The target was a bacterial integron gene cassette protein.

Target sequence: MGWLWNETHHLFDVDDGSFPEICICGLSADQVSSAYSFIRKIADFVVGGPRFFNCETNCEMGLDEVENAARLVCEKKANPFHFMTRSLRYADGRVNELGVFILDNAVALDYEKGPIWGEREIETLLHIILHIKSTSPQAFLRFEETVRDCDRQTIENAISRLATT

Starting minibinder: MLSRAQLLKLMLNLFRDFMVENKGYDSKEDRREIFEIFYEHQSEIRDLIDVLLEIRDEEEIIEIIYEFFEELLANQ

Modelled complex:
């Protein structure tokens, strides 16, 4: 276990019953749409049958019934929606489960804390976040109000360090 | 005032807690089923969110959500 584990593991590996959320904010419609497609591509499957509300058709639809449901959210043609993914593979790592909220200017990722989070899983998640964030110089991370400033800085520093290595 | 997205996130989190605490869904396989059940009821959830958008008191919102889950699953 290296520097990443030593600095960040307390934010991931201790099951306290919470589902922390990291929001990647300041994204354009194209960047939200691309982030959605990226996540769908790297995930082996989507859990259950999540649906989104299409405001133009006034009906709920499955995610695969349109070319890009996130695009519709950004165009104000659909409500924000959530979906859960499993077995995300990126670079040489894997994340077991990741919840995804699609907003009109942001993508928020949520995870369940617990012992499944090793250094490789943490690194993979941070690389996913970095990939999405790096599409825009305007992008920034937002954390839940209960997250301490030192913990926010820890994640920011880890991502910055990964970006330069 | 919570936004639609914030209310959806709140409902999802509370649904996970409700299913674990009241229905014994506490394994990883049960978690998949929790999401499947939640997504099955998205229209009822959306209708409730429309009501909750007009409520400012978060404790009242949480109470209404738990009452909704009890009623929703009582008919299962």
């Amino acid at each position: 276990m290296g520097w990443l584990w030593n600095e960040t593991h307390h934010l991931f590996d201790v099951d306290d019953g919470s589902f922390p959320e990291i929001c990647i904010c300041g994204l354009s419609a194209d960047q939200v749409s691309s982030a959605y497609s990226f996540i769908r591509k790297i995930a082996d499957f989507v859990v259950g049958g999540p649906r989104f509300f299409n405001c133009e058709t006034n009906c709920e639809m499955g995610l695969d019934e349109v070319e890009n449901a996130a695009r519709l959210v950004c165009e104000k043609k659909a409500n924000p929606f959530h979906f859960m993914t499993r077995s995300l593979r990126y670079a040489d790592g894997r994340v077991n489960e990741l919840g995804v909220f699609i907003l009109d200017n942001a993508v928020a990722l949520d995870y369940e804390k617990g012992p499944i989070w090793g250094e490789r899983e943490i690194e993979t998640l941070l690389h996913i976040i970095l990939h999405i964030k790096s599409t825009s110089p305007q992008a920034f991370l937002r954390f839940e109000e209960t997250v301490r400033d030192c913990d926010r800085q820890t994640i920011e520093n880890a991502i910055s360090r990964l970006a330069t290595t | 005032m919570l936004s639609r997205a914030q209310l959806l996130k709140l409902m999802l989190n509370l649904f996970r807690d409700f299913m674990v605490e009241n229905k014994g869904y506490d394994s990883k396989e049960d978690r998949r089923e929790i999401f499947e059940i939640f997504y099955e009821h998205q229209s009822e959830i959306r209708d409730l969110i429309d009501v909750l958008l007009e409520i400012r008191d978060e404790e009242e919102i949480i109470e209404i959500i738990y009452e909704f889950f009890e009623e929703l699953l009582a008919n299962q």

Every structure and effect on binding described here came from computation, not from experiment.

The first candidate changed the binder's Glu33 to Gln, Arg46 to Ala and Arg56 to Glu. It ranked far lower than the starting design, which remained the template. Of the three, only Arg46 had made steady contacts, lying against target Phe53 and forming a salt bridge with target Glu60. The candidate could not be placed reliably on the target, and no single replacement could be blamed.

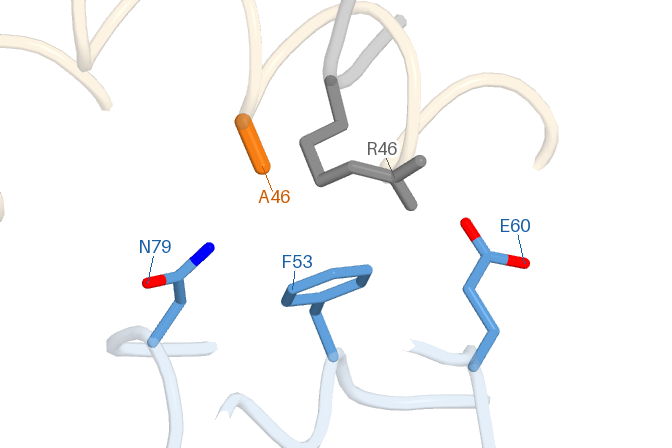
Binder Arg46 to Ala near target Phe53 and Glu60, with the old side chain in gray, the new one in orange and target residues in blue. In every panel, a dashed line is a polar contact in that particular model; the description keeps to bonds found in a majority of the models.

Leu8 to Phe, in the binder's first helix, gave a poorer predicted binder. Leucine had rested against target Phe81 and Phe101, whereas phenylalanine kept Phe101 and traded Phe81 for His82. The binder's Tyr39 also switched a hydrogen bond from the backbone of target Met84 to that of His82, suggesting that the larger ring disturbed the fit beyond its own site.

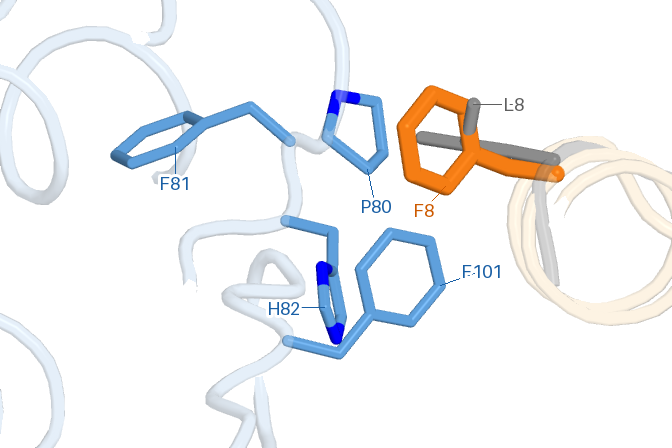
Binder Leu8 to Phe, with target Phe81, His82 and Phe101.

Changing Gln42 to Val in the binder's second helix was predicted to be strongly deleterious. Glutamine had lain against target Arg51 and hydrogen-bonded to its backbone. Valine is shorter, has no polar tip and is less suited to a helix. Any of these may have mattered, but the candidate yielded no dependable complex to inspect.

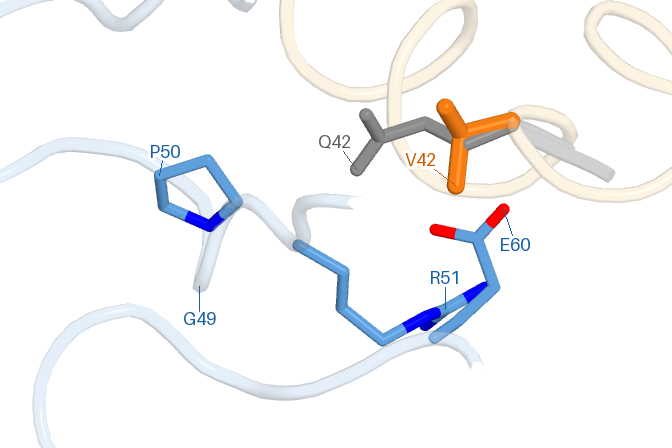
Binder Gln42 to Val, with target Pro50, Arg51 and Glu60.

The next candidate combined Ala5 to Gly, Arg32 to Asp and Phe35 to Tyr, and its predicted affinity was much higher. Binder Arg32 had held a positive charge close to target Arg86. Aspartate turned that likely repulsion into a salt bridge while staying against target Val47. Tyr35 kept the old ring's contacts with target His82 and Met84, and Gly5 only grazed target Pro80, where alanine had packed. Elsewhere, binder Tyr39 gained contact with target Gly48, and binder Gln42 let go of target Arg51. The charge reversal seemed the likeliest explanation, though it was never tested alone. All three replacements entered the template.

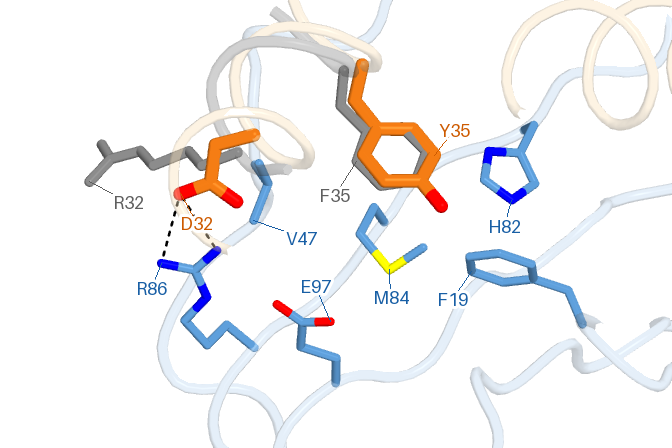
Binder Phe35 to Tyr and Arg32 to Asp, with target Val47, His82, Met84 and Arg86.

On that template, Arg46 to Ala alone was predicted to be beneficial. Alanine gave up the salt bridge with target Glu60 but still met target Phe53, and binder Gln42 now settled against target Arg51 and Phe52. A small, helix-friendly side chain may have let this stretch sit more snugly. The replacement was carried forward. It had also been in the first candidate, a reminder that a combined result says little about each part, especially on another template.

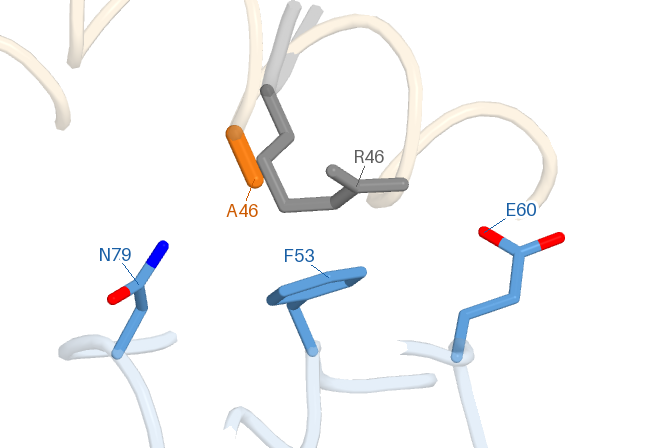
Binder Arg46 to Ala, with target Phe53, Glu60 and Asn79.

At the same position, Ala46 to Ile ranked far lower. Isoleucine lost target Phe53 and only brushed Asn79 and Pro80. Further back along the helix, binder Asp32 and Tyr39 lost their packing against target Val47 and Gly48, respectively. Bulk that branches right beside the backbone may have changed how the whole helix lay.

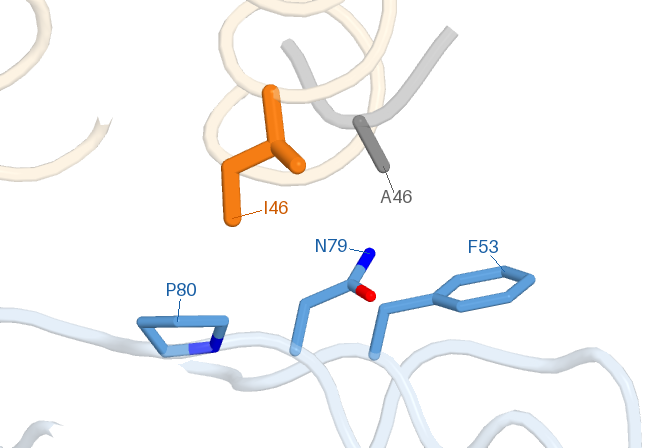
Binder Ala46 to Ile, with target Phe53, Asn79 and Pro80.

Lys9 to Arg, Tyr39 to Met and His41 to Tyr together made a much poorer predicted binder. Tyr39 had covered target Gly48, Gly49, Pro50, His82 and Phe83, with hydrogen bonds to His82 and the Met84 backbone. Methionine, lacking both ring and hydroxyl, hardly reached His82. Lys9 had paired with target Glu21, but Arg9 lay against target Phe19 and Asp110, and the binder shifted as a whole. Position 41 made little or no contact either way. Losing Tyr39 was a plausible main cause, although not an isolated one.

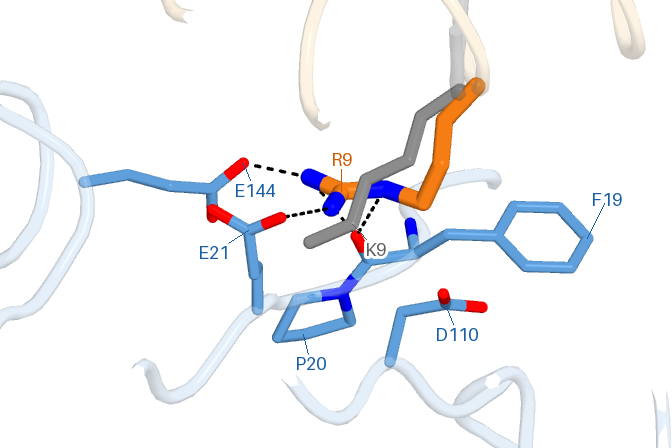
Binder Lys9 to Arg, with target Phe19, Glu21 and Asp110, and the old binder overlaid on the new pose.

Predicted affinity was also much lower with Tyr35 to Phe, Tyr39 to Asp and Glu40 to Leu. Phe35 kept target Met84 and added His82, while position 40 stayed at the fringe of the interface. Asp39, however, only skimmed target Pro50 and Arg51. A short, charged side chain probably could not replace tyrosine's broad coverage of this largely nonpolar patch.

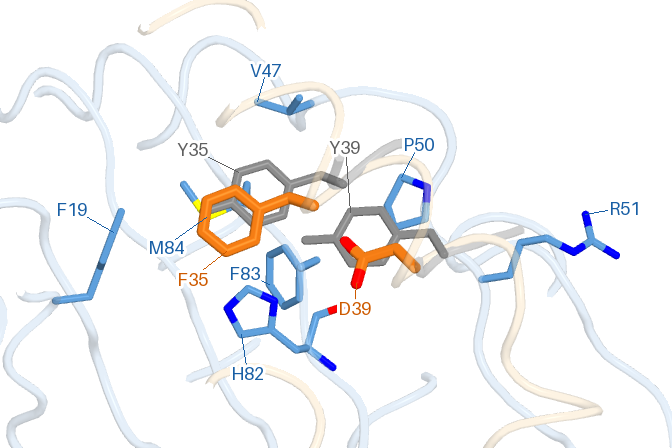
Binder Tyr39 to Asp and Tyr35 to Phe, with target Pro50, His82, Phe83 and Met84.

A candidate carrying Arg4 to Lys, Arg16 to Gln and Glu40 to Trp ranked lower than the template. Lys4 stayed against target Pro80 and added a hydrogen bond to Asn79, and Trp40 was as marginal as the glutamate had been. The clearest loss was at binder position 16, where arginine had leaned on target Phe19 and paired with Asp110. The shorter, neutral glutamine held neither, which may have outweighed the new hydrogen bond.

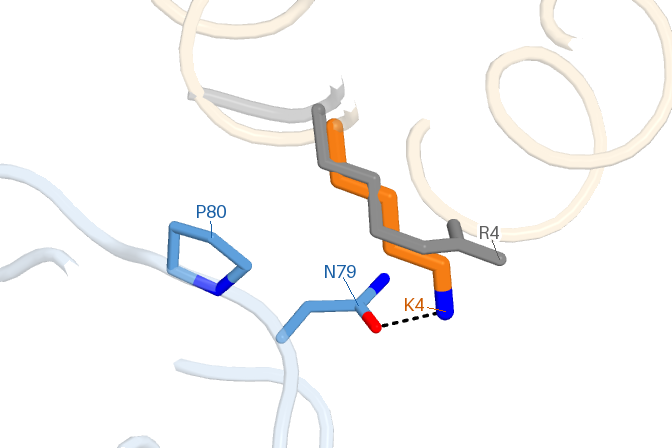
Binder Arg4 to Lys, with target Asn79 and Pro80.

The single replacement Gln42 to His was predicted to be very harmful. In this template, glutamine touched target Arg51, Phe52 and Glu60, and its backbone hydrogen-bonded to Glu60. Histidine sat against target Phe52 and Phe53 instead, while the neighbouring binder Ser43 lost its own contact with Phe53. A rigid ring apparently fitted here less well than a slender, flexible amide.

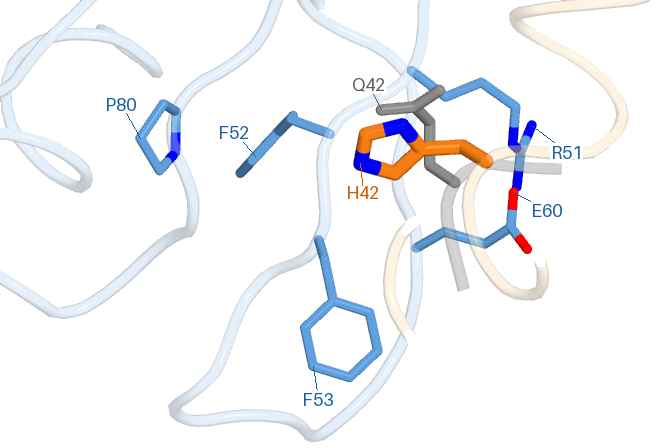
Binder Gln42 to His, with target Arg51, Phe52, Phe53 and Glu60.

With Leu8 to Val, Asp32 to Lys and Glu40 to Arg, the candidate ranked far lower. No reliable bound structure emerged, so only the old contacts offered clues. Lysine would put a positive charge back beside target Arg86, where Asp32 had formed a salt bridge, and valine might fall short of leucine's reach to target Pro80, Phe81 and Phe101. Binder Glu40 had made only faint contact.

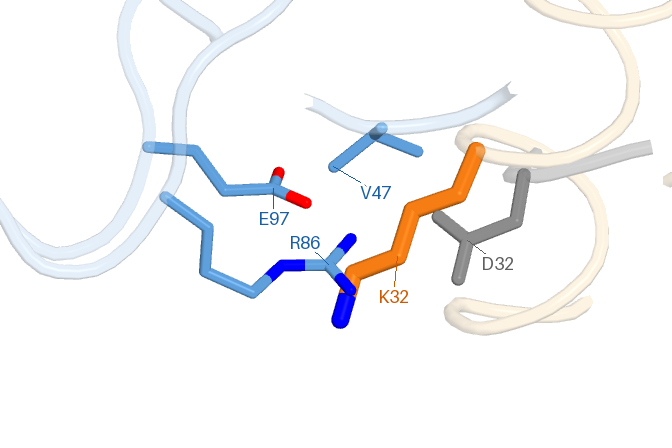
Binder Asp32 to Lys, with target Val47, Arg86 and Glu97, and the candidate overlaid on the template's pose.

Arg31 to Ser, Tyr35 to Phe and Ala46 to Arg were jointly predicted to be strongly deleterious. Serine lost arginine's salt bridge with target Glu112. Phe35 still met target Met84 and Arg46 still met target Phe53, but binder Tyr39 lost target Phe83 and its hydrogen bond to the Met84 backbone, and binder Gln42 left target Phe52. Arginine had already ranked below alanine at position 46, so the cost may have been shared.

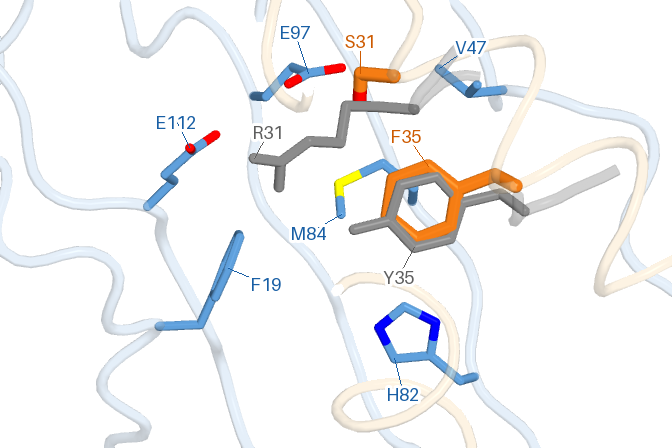
Binder Tyr35 to Phe and Arg31 to Ser, with target Val47, Met84, Glu97 and Glu112.

Combining Glu40 to Ser, Gln42 to Ala and Ala46 to Pro produced a far poorer predicted binder, with no trustworthy placement on the target. Ala42 would lack glutamine's reach across target Arg51, Phe52 and Glu60. Proline, which cannot donate a backbone hydrogen bond, might have distorted the helix where Ala46 had met target Phe53. Neither effect was separated from the change at the peripheral position 40.

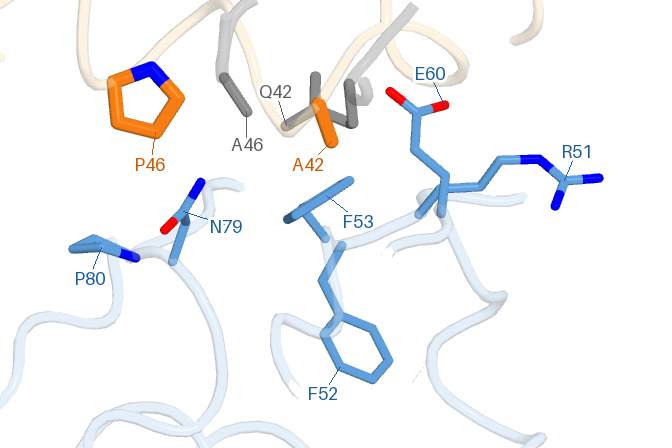
Binder Gln42 to Ala and Ala46 to Pro, with target Arg51, Phe52, Phe53 and Glu60.

Ala46 to Val lowered predicted affinity sharply. Valine touched target Asn79 in place of Phe53, and binder Tyr39 lost target Gly48, Gly49 and its hydrogen bond to the Met84 backbone. New hydrogen bonds from binder Gln42 and Ser43 evidently did not compensate. Both valine and isoleucine left Phe53, while the longer arginine had kept it, so branching near the backbone looked more troublesome than size alone.

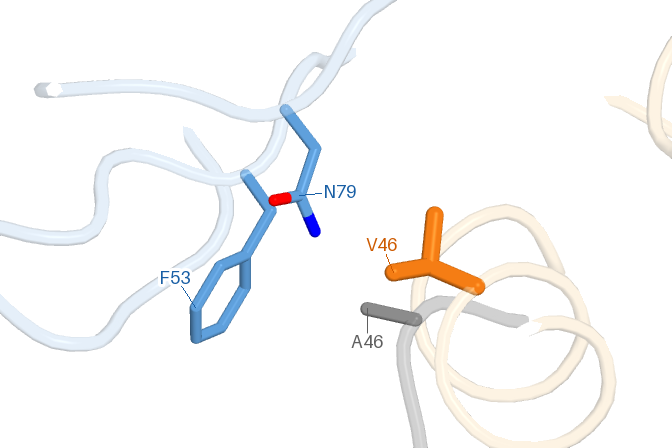
Binder Ala46 to Val, with target Phe53 and Asn79.

Another candidate brought together Gly5 to Ala, Leu8 to Glu and Lys28 to Ser, and it ranked far lower. Ala5 reached target Phe101, but Glu8 gave up leucine's contacts with target Pro80, Phe81 and Phe101, and Ser28 lost a salt bridge with target Glu97. The binder moved, and its Lys9 parted from target Glu21. Placing a charge against an aromatic patch was probably costly, though the lost ion pairs may have contributed.

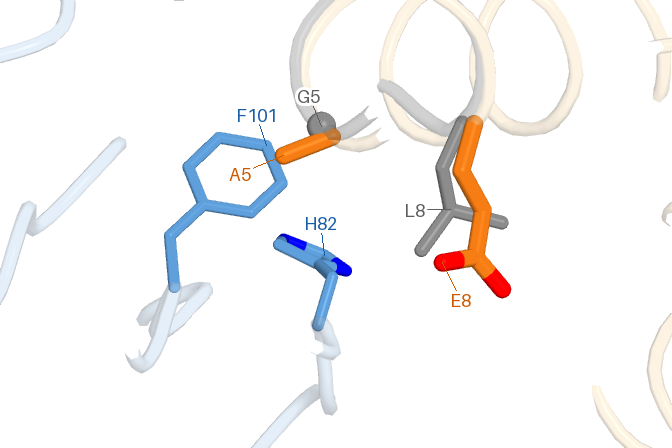
Binder Leu8 to Glu and Gly5 to Ala, with target His82 and Phe101, and the old binder overlaid on the new pose.

Arg16 to Ser, on its own, was predicted to be very harmful, and the binder's position became uncertain. Serine has neither the length to cover target Phe19 nor the charge to pair with target Asp110, as arginine had done. This supported the suspicion that losing Arg16 had also hurt the earlier candidate with glutamine there.

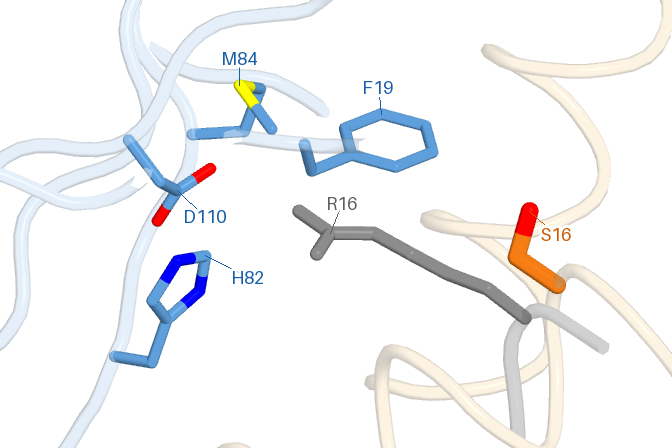
Binder Arg16 to Ser, with target Phe19 and Asp110.

The best design overall carried Ala5 to Gly, Arg32 to Asp, Phe35 to Tyr and Arg46 to Ala. It ranked far higher than the start, and its interface was modelled with confidence.

Final sequence: MLSRGQLLKLMLNLFRDFMVENKGYDSKEDRDEIYEIFYEHQSEIADLIDVLLEIRDEEEIIEIIYEFFEELLANQ

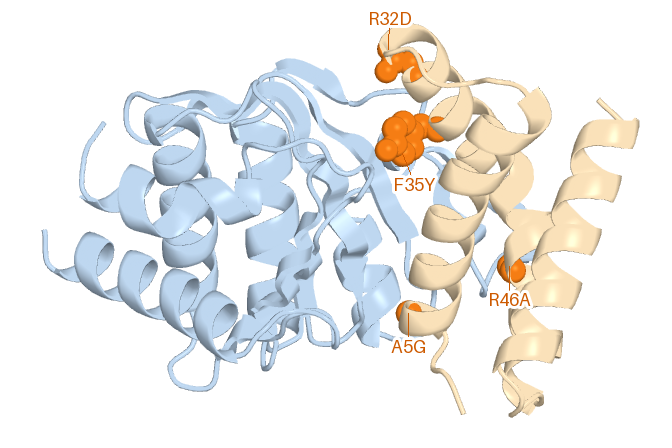
The final complex, with the target in pale blue, the binder in pale orange and the side chains that differ from the start as orange spheres.

On the binder's first helix, the predictions favored leucines at positions 8 and 12 against the target's patch of Phe81, His82 and Phe101. Beside them, binder Lys9 paired with target Glu21, and a long, positive Arg16 served both target Phe19 and Asp110.

On the second helix, they favored charges matched to the local surface, with binder Lys28, Arg31 and Asp32 opposite target Glu97, Glu112 and Arg86, respectively. They also favored an aromatic ring at position 35 over target Met84 and a tyrosine at 39 for broad packing and hydrogen bonds, although all five positions were only changed in combinations. Single replacements supported a flexible glutamine at 42 and a small alanine at 46, facing target Phe53.

The predictions argued against a bulky ring at binder position 8, shortening Arg16, valine or histidine at 42, and valine or isoleucine at 46. Less directly, they also argued against a charge at 8, a positive residue at 32, giving up Tyr39 and putting proline at 46.